# Substitutions in a nanobody designed against a bacterial glyoxalase

The target was a bacterial glyoxalase: MAAILGLGGLFIKSEDPAAMGAWYKQVLGIDWGEYGAIFPHPDRGFTLISGFKHTSHYFDPSPLPVMLNLIVDDLDGMLDRVKAAGVEPLGRDDSDPNGRFGWLIDPWGLKIELWQPPAPAG

The starting nanobody, numbered sequentially along its chain, was: QLQLVESGGGLVQAGGSLRLSCTASGSGPFMGWFRQGPGKEREFVASINLSDDETYYVDSVKGRFTISRDNAKNTLYLQMNSLKSEDTAVYYCAATPGPPIRGAEHWGKGTRVTVSS

The predicted pose of the binder on its target:
């Protein structure tokens, strides 16, 4: 019986893919090579595709119908990196039971959610 | 379309037990229970990630409350044991398509739990 086994990748159109890669490398430290970033399967968390109602404000102020969630090991350190690269985060939330979060928008209008999942429960 | 209906609240003596239910339809791999006591802000109680069954609890309820799901019935439960007067609150179910449960935009009407001494 045929099955979908998981998310194989996310592909984004850009007028200048090299500039996009350089930004993600500089601002977020992603190891962006000639053909993009390759992430091994994570030890923590999971990969999620999920739908929000079109009336949701969760993606604000991005006008795009998608948001990119990236798992981070250390939200404080990552947000410090983002600020040092000259990017002002939209905000953060350290009080959610599902982890710690930070948000920013890339130069192409895509909202990025940085997610530090909680430590594994016993 | 996400719909959340809580039930199972009531009056119970301290030390007693109650089981709350929340019937949910639609998206929401992240679900949780919140409560609002008299004169207090709404606070987190418990959450579950339905994709891997990881659960989280506020410290004040650990060991006494258990969150669970019956996938066949699309129902979220909160089993509340060893109830205390400070557990008196309106309990709300929340669901969200993304990981921050506090970002949920759909909430139930709540179910009232009163714990008498």
């Amino acid at each position: 019986m045929a099955a979908i086994l998981g998310l194989g990748g996310l592909f984004i159109k850009s007028e200048d893919p090299a500039a996009m890669g350089a930004w993600y490398k500089q601002v977020l430290g992603i190891d962006w090579g000639e053909y993009g970033a390759i992430f091994p399967h994570p030890d923590r968390g999971f990969t999620l595709i999920s739908g929000f109602k079109h009336t949701s404000h969760y993606f604000d102020p991005s006008p795009l119908p998608v948001m990119l969630n990236l798992i981070v090991d250390d939200l404080d350190g990552m947000l410090d990196r983002v600020k040092a690269a000259g990017v002002e985060p939209l905000g953060r939330d350290d009080s959610d039971p599902n982890g710690r979060f930070g948000w920013l928008i890339d130069p192409w209008g895509l909202k990025i959610e940085l997610w530090q999942p909680p430590a594994p429960a016993g | 379309q996400l719909q959340l209906v809580e039930s199972g609240g009531g009056l119970v003596q301290a030390g007693g037990s109650l089981r709350l239910s929340c019937t949910a339809s639609g998206s929401g791999p992240f679900m949780g229970w919140f409560r609002q006591g008299p004169g207090k802000e709404r606070e987190f109680v418990a959450s579950i990630n339905l994709s891997d069954d990881e659960t989280y609890y506020v410290d004040s309820v650990k060991g006494r409350f258990t969150i669970s799901r019956d996938n066949a019935k699309n129902t979220l439960y909160l089993q509340m044991n060893s109830l205390k007067s400070e557990d008196t609150a309106v309990y709300y179910c929340a669901a969200t398509p993304g990981p921050p449960i506090r970002g949920a935009e759909h909430w139930g009407k709540g179910t009232r739990v009163t714990v008498s001494s």

All structures and binding effects described here were computed, not measured.

Trial 1. Binder glutamate 105 was changed to aspartate. The glutamate had rested against target Ser56, hydrogen bonding to it and to the backbone of His57. With this substitution, binding was predicted to be far poorer. The variant could not be placed reliably on the target, so its contacts were unknown, though the shorter side chain may have fallen short of those partners. The starting design remained the template, the best design so far.

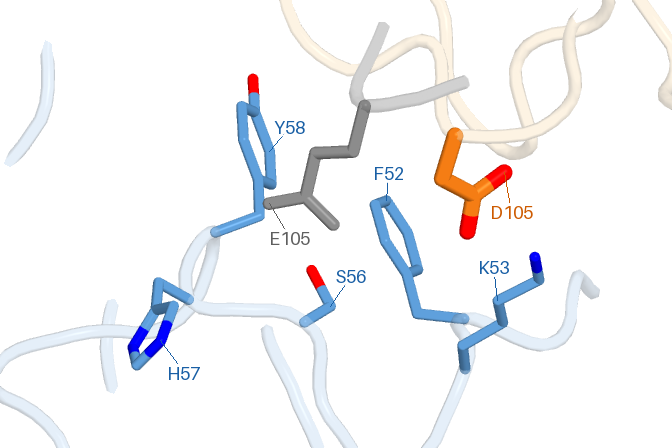
Glutamate 105 (old side chain, gray) to aspartate (new, orange), with target Ser56, His57 and their neighbors in blue. Each close-up shows one of several predicted models, with close polar atoms joined by dashes; the discussion ignores those that don't recur across predictions.

Trial 2. Binder serine 51, which only grazed target Phe46, was changed to isoleucine. The variant probably bound better, according to the prediction. Ile51 lay against both Phe46 and Leu48 of the target, suggesting that a branched hydrocarbon covered this greasy stretch of loop better than a small hydroxyl group. The substitution entered the template.

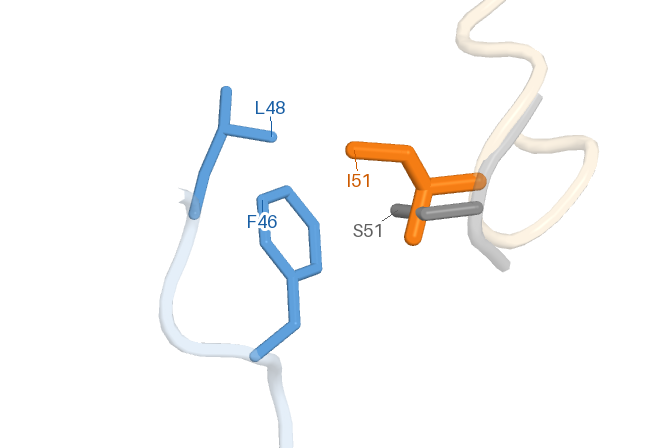
Serine 51 to isoleucine, beside target Phe46 and Leu48.

Trial 3. Binder arginine 102 was changed to asparagine. The arginine had leaned on target Ser95 and Asp96, hydrogen bonding to Ser95 and, through its own backbone, to Asp96. Against the template, predicted binding was equivalent. Asn102 kept the backbone bond and hydrogen bonded to target Asp93 and Ser95, apparently an even exchange. The template kept arginine.

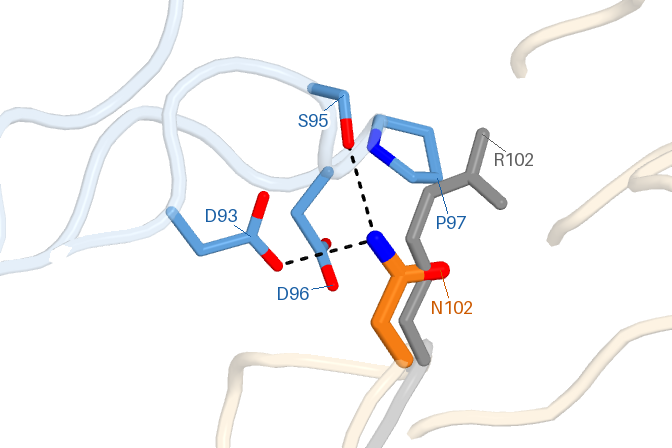
Arginine 102 to asparagine, near target Asp93, Ser95 and Asp96.

Trial 4. Binder isoleucine 101 was changed to lysine. Its side chain had touched target Pro97 while its backbone hydrogen bonded to Asp96. This amounted to a large downgrade in predicted binding, and isoleucine stayed. No trustworthy arrangement of the complex emerged. Possibly a flexible, charged chain was costly to shield from water beside the nonpolar proline ring.

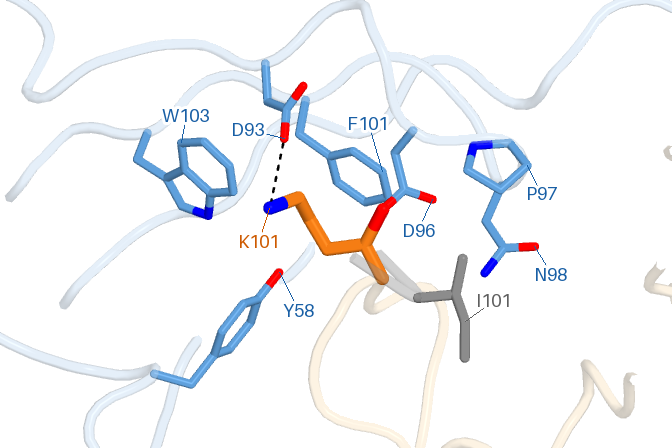
Isoleucine 101 to lysine, with target Asp96, Pro97 and surrounding residues.

Trial 5. Binder tyrosine 56, which lay against target Pro97 and Pro118, was changed to asparagine. With this change, binding was expected to be comparable. Asn56 gave up Pro118 but still touched Pro97 and hydrogen bonded to its backbone, which may have made up for the missing ring. Tyrosine was retained.

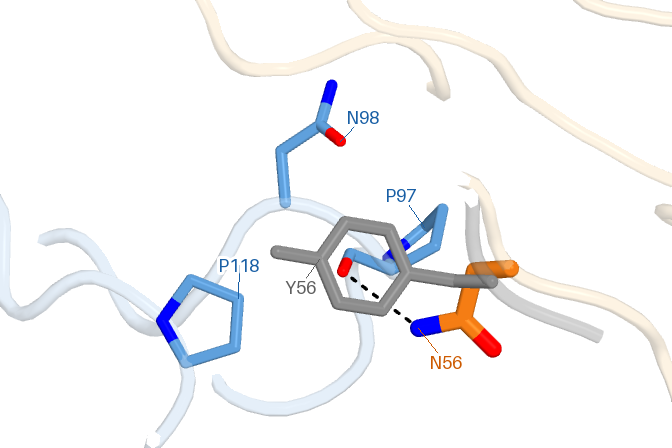
Tyrosine 56 to asparagine, near target Pro97 and Pro118.

Trial 6. Binder isoleucine 51, in contact with target Phe46 and Leu48, was changed to tyrosine. The tyrosine variant was predicted to bind worse and was set aside. Tyr51 kept Phe46 but lost Leu48, although binder Phe30 gained contact with Phe46. A large, flat ring seemed to fit the patch less well than a compact, branched chain.

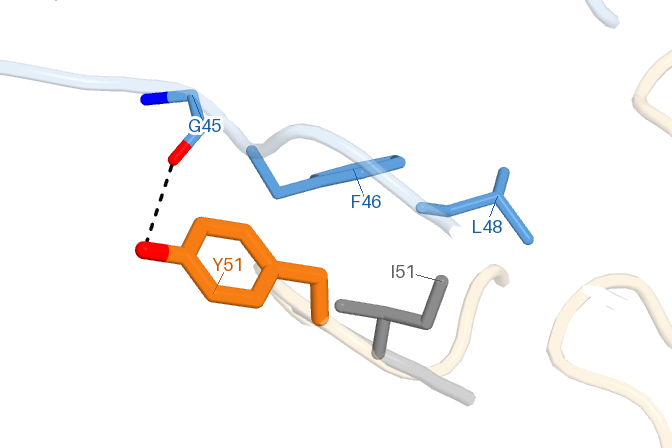
Isoleucine 51 to tyrosine, beside target Phe46 and Leu48.

Trial 7. Binder proline 100, which sat against target Tyr58, Phe101 and Glu113, was changed to arginine. Compared with the template, modelled binding was stronger. Arg100 left Glu113, kept the other contacts, and reached target Asp93, Asp96 and Trp103, forming a salt bridge with Asp93. A long side chain with a positive tip probably suited this mixture of aromatic rings and acids. It was carried forward with Ile51.

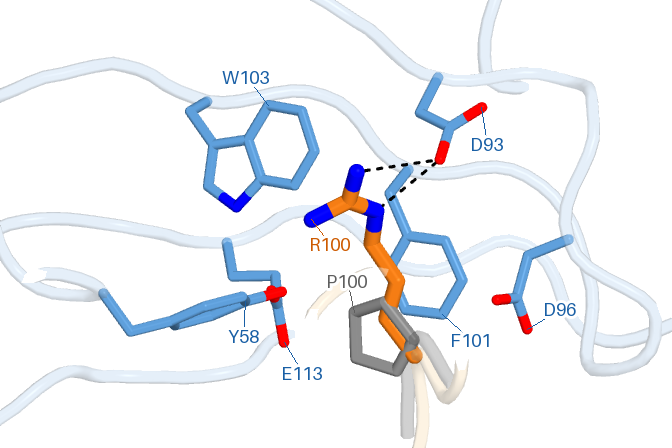
Proline 100 to arginine, among target Tyr58, Asp93, Asp96, Phe101, Trp103 and Glu113.

Trial 8. Binder glycine 103, in marginal contact with target Tyr58, was changed to glutamate. This counted as a neutral substitution for predicted binding. Glu103 found no lasting partner, which may explain why it added nothing. Elsewhere, binder Glu105 shifted its packing from target Ser56 to Phe52, and binder Phe30 and Arg102 eased away from target Leu48 and Asp96, respectively. Glycine stayed.

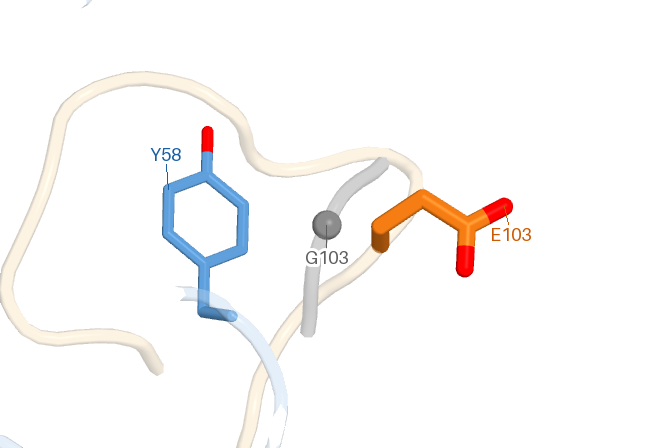
Glycine 103 to glutamate, near target Tyr58.

Trial 9. Binder serine 47, which just brushed target Pro97 and Asn98, was changed to threonine. With threonine in place, binding was expected to be better. Thr47 settled against Pro97, although binder Phe30 lost contact with target Leu48. The added methyl group plausibly filled a small gap beside the proline ring. Thr47 joined Ile51 and Arg100 in the template.

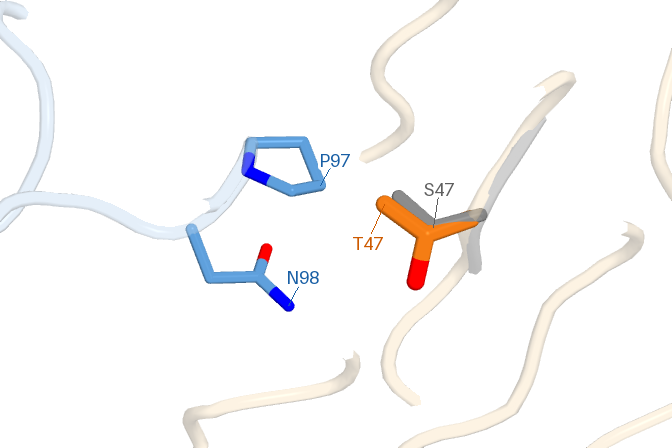
Serine 47 to threonine, beside target Pro97 and Asn98.

Trial 10. Binder isoleucine 51, still covering target Phe46 and Leu48, was changed to arginine. This variant bound far worse in the prediction. Arg51 scarcely reached Phe46, and both it and binder Pro29 were out of contact with Leu48, although binder Arg100 gained a hydrogen bond to target Tyr58. A charged group presumably made a poor cover for the hydrophobic patch. Isoleucine was kept.

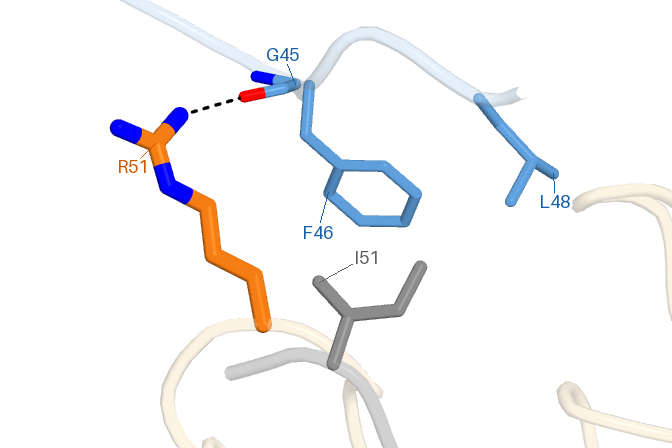
Isoleucine 51 to arginine, beside target Phe46 and Leu48.

Trial 11. Binder isoleucine 101, with its contact to target Pro97 and backbone bond to Asp96, was changed to leucine. Relative to the template, computed binding was weaker, so isoleucine remained. Leu101 preserved both interactions, so its own contacts did not explain the result. Binder Tyr56 did lose target Pro97, hinting that the different branching disturbed the fit around that ring.

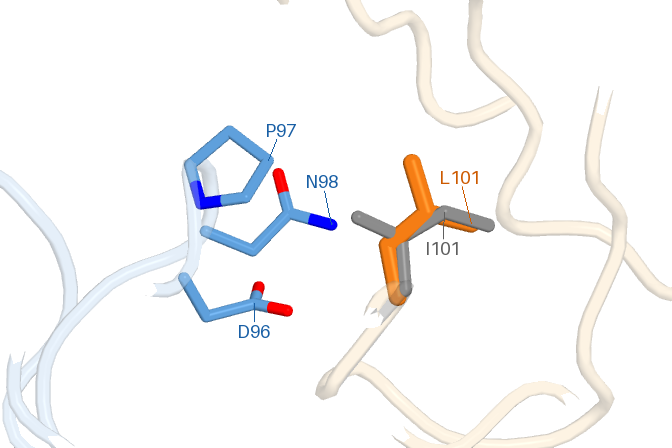
Isoleucine 101 to leucine, near target Asp96, Pro97 and Asn98.

Trial 12. Binder arginine 102, hydrogen bonded to target Ser95 and Asp96, was changed to threonine. The substitution was best read as neutral for predicted binding. Thr102 lost Ser95 but hydrogen bonded to target Asp93 and Asp96 and kept the backbone bond to Asp96. The Ser95 contacts therefore appeared replaceable. The template was unchanged.

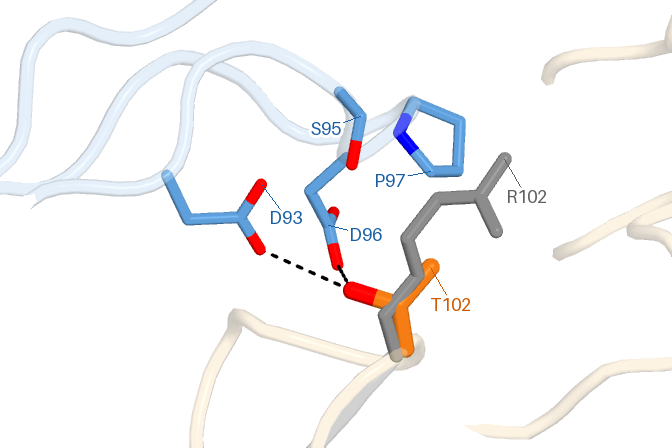
Arginine 102 to threonine, near target Asp93, Ser95 and Asp96.

Trial 13. Binder arginine 102, with the same bonds to target Ser95 and Asp96, was changed to proline. With proline there, binding was expected to be far poorer. Pro102 held no stable contact, binder Ile101 lost target Pro97, and binder Glu105 lost its bond to target His57. Proline lacks a backbone amide hydrogen and restricts the chain's shape, so it probably broke the Asp96 bond and distorted the loop. Arginine stayed.

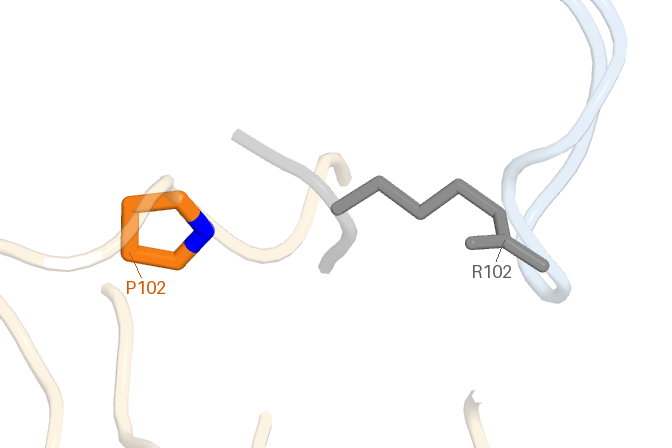
Arginine 102 to proline, with the previous binder superimposed on the new pose.

Trial 14. Binder glutamate 105, hydrogen bonded to target Ser56 and the His57 backbone, was changed to valine. The valine variant was modelled as binding worse and was not kept. Val105 touched target Phe52 but made neither bond. Together with the aspartate result, this suggested a need for both reach and hydrogen bond acceptors, though the contacts did not explain why aspartate cost more.

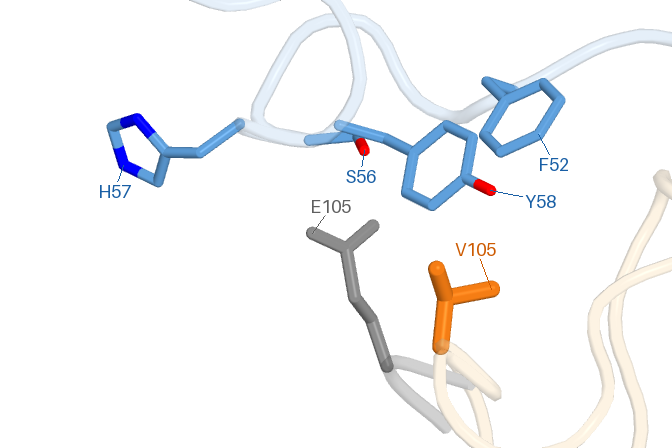
Glutamate 105 to valine, near target Phe52, Ser56 and His57.

Trial 15. Binder arginine 102, lying along target Ser95 and Asp96, was changed to leucine. Set against the template, predicted binding was about equal. Leu102 touched target Ser95, Asp96 and Pro97 and kept the backbone bond, while binder Phe30 gained target Asn98. Since even a nonpolar side chain served, the backbone bond was probably what mattered here. The template again kept arginine.

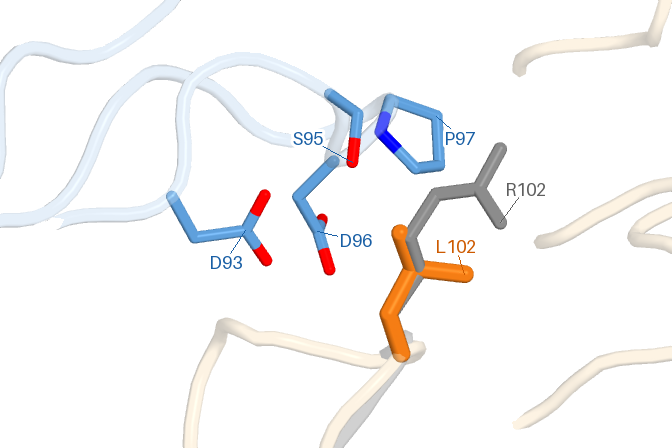
Arginine 102 to leucine, near target Ser95, Asp96 and Pro97.

Trial 16. Binder proline 99 was changed to isoleucine. The proline had nestled against target Phe101 and Trp115, its backbone hydrogen bonded to Asn98. This was a downgrade in expected binding, and proline was retained. Ile99 kept those interactions and added target Phe46. Binder Phe30 gained target Asn98 and binder Arg100 bonded to target Tyr58, but binder Ile51 lost target Leu48. That loss, or the loss of proline's rigidity, may have outweighed the gains.

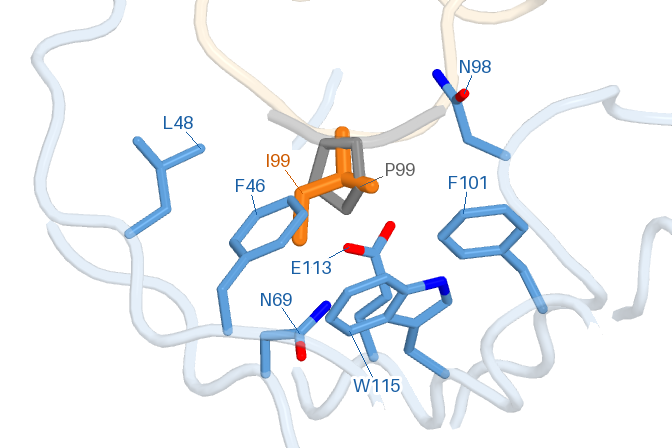
Proline 99 to isoleucine, among target Phe46, Leu48, Asn98, Phe101 and Trp115.

The best design overall came from trial 9 and combined serine 47 to threonine, serine 51 to isoleucine and proline 100 to arginine. It was predicted to bind far better than the start, with a confidently modelled interface.

Its sequence was: QLQLVESGGGLVQAGGSLRLSCTASGSGPFMGWFRQGPGKEREFVATINLIDDETYYVDSVKGRFTISRDNAKNTLYLQMNSLKSEDTAVYYCAATPGPRIRGAEHWGKGTRVTVSS

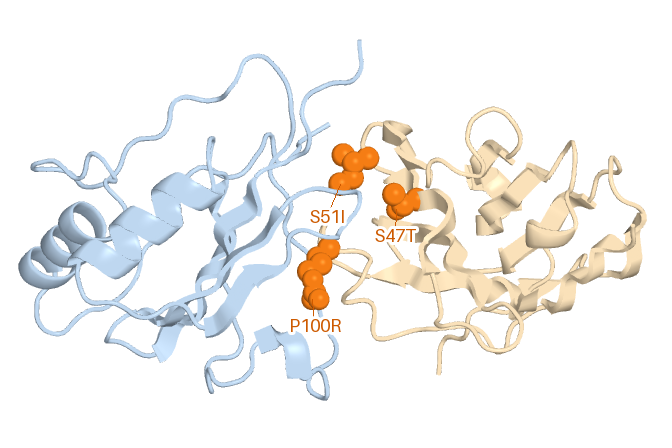
The final complex, with the target pale blue, the binder pale orange and the side chains of binder Thr47, Ile51 and Arg100 as orange spheres.

Against this target, the predictions favored closely fitting nonpolar contact on two loop patches. Target Phe46 and Leu48 were best covered by a branched isoleucine at binder position 51, alongside Pro29 and Phe30. Target Pro97 was surrounded by binder Phe44, Thr47, Tyr56 and Ile101, with beta-branched side chains preferred at 47 and 101.

In the binder's long loop, the predictions favored proline at 99 against the target's aromatic rings, a long, positive arginine at 100 to pair with target Asp93, and glutamate at 105 to reach target Ser56 and His57. Position 102 accepted varied side chains provided its backbone bond to target Asp96 survived, and positions 56 and 103 each tolerated the one alternative tried. The predictions argued against tyrosine or arginine at 51, isoleucine at 99, lysine or leucine at 101, proline at 102, and a shorter or nonpolar side chain at 105.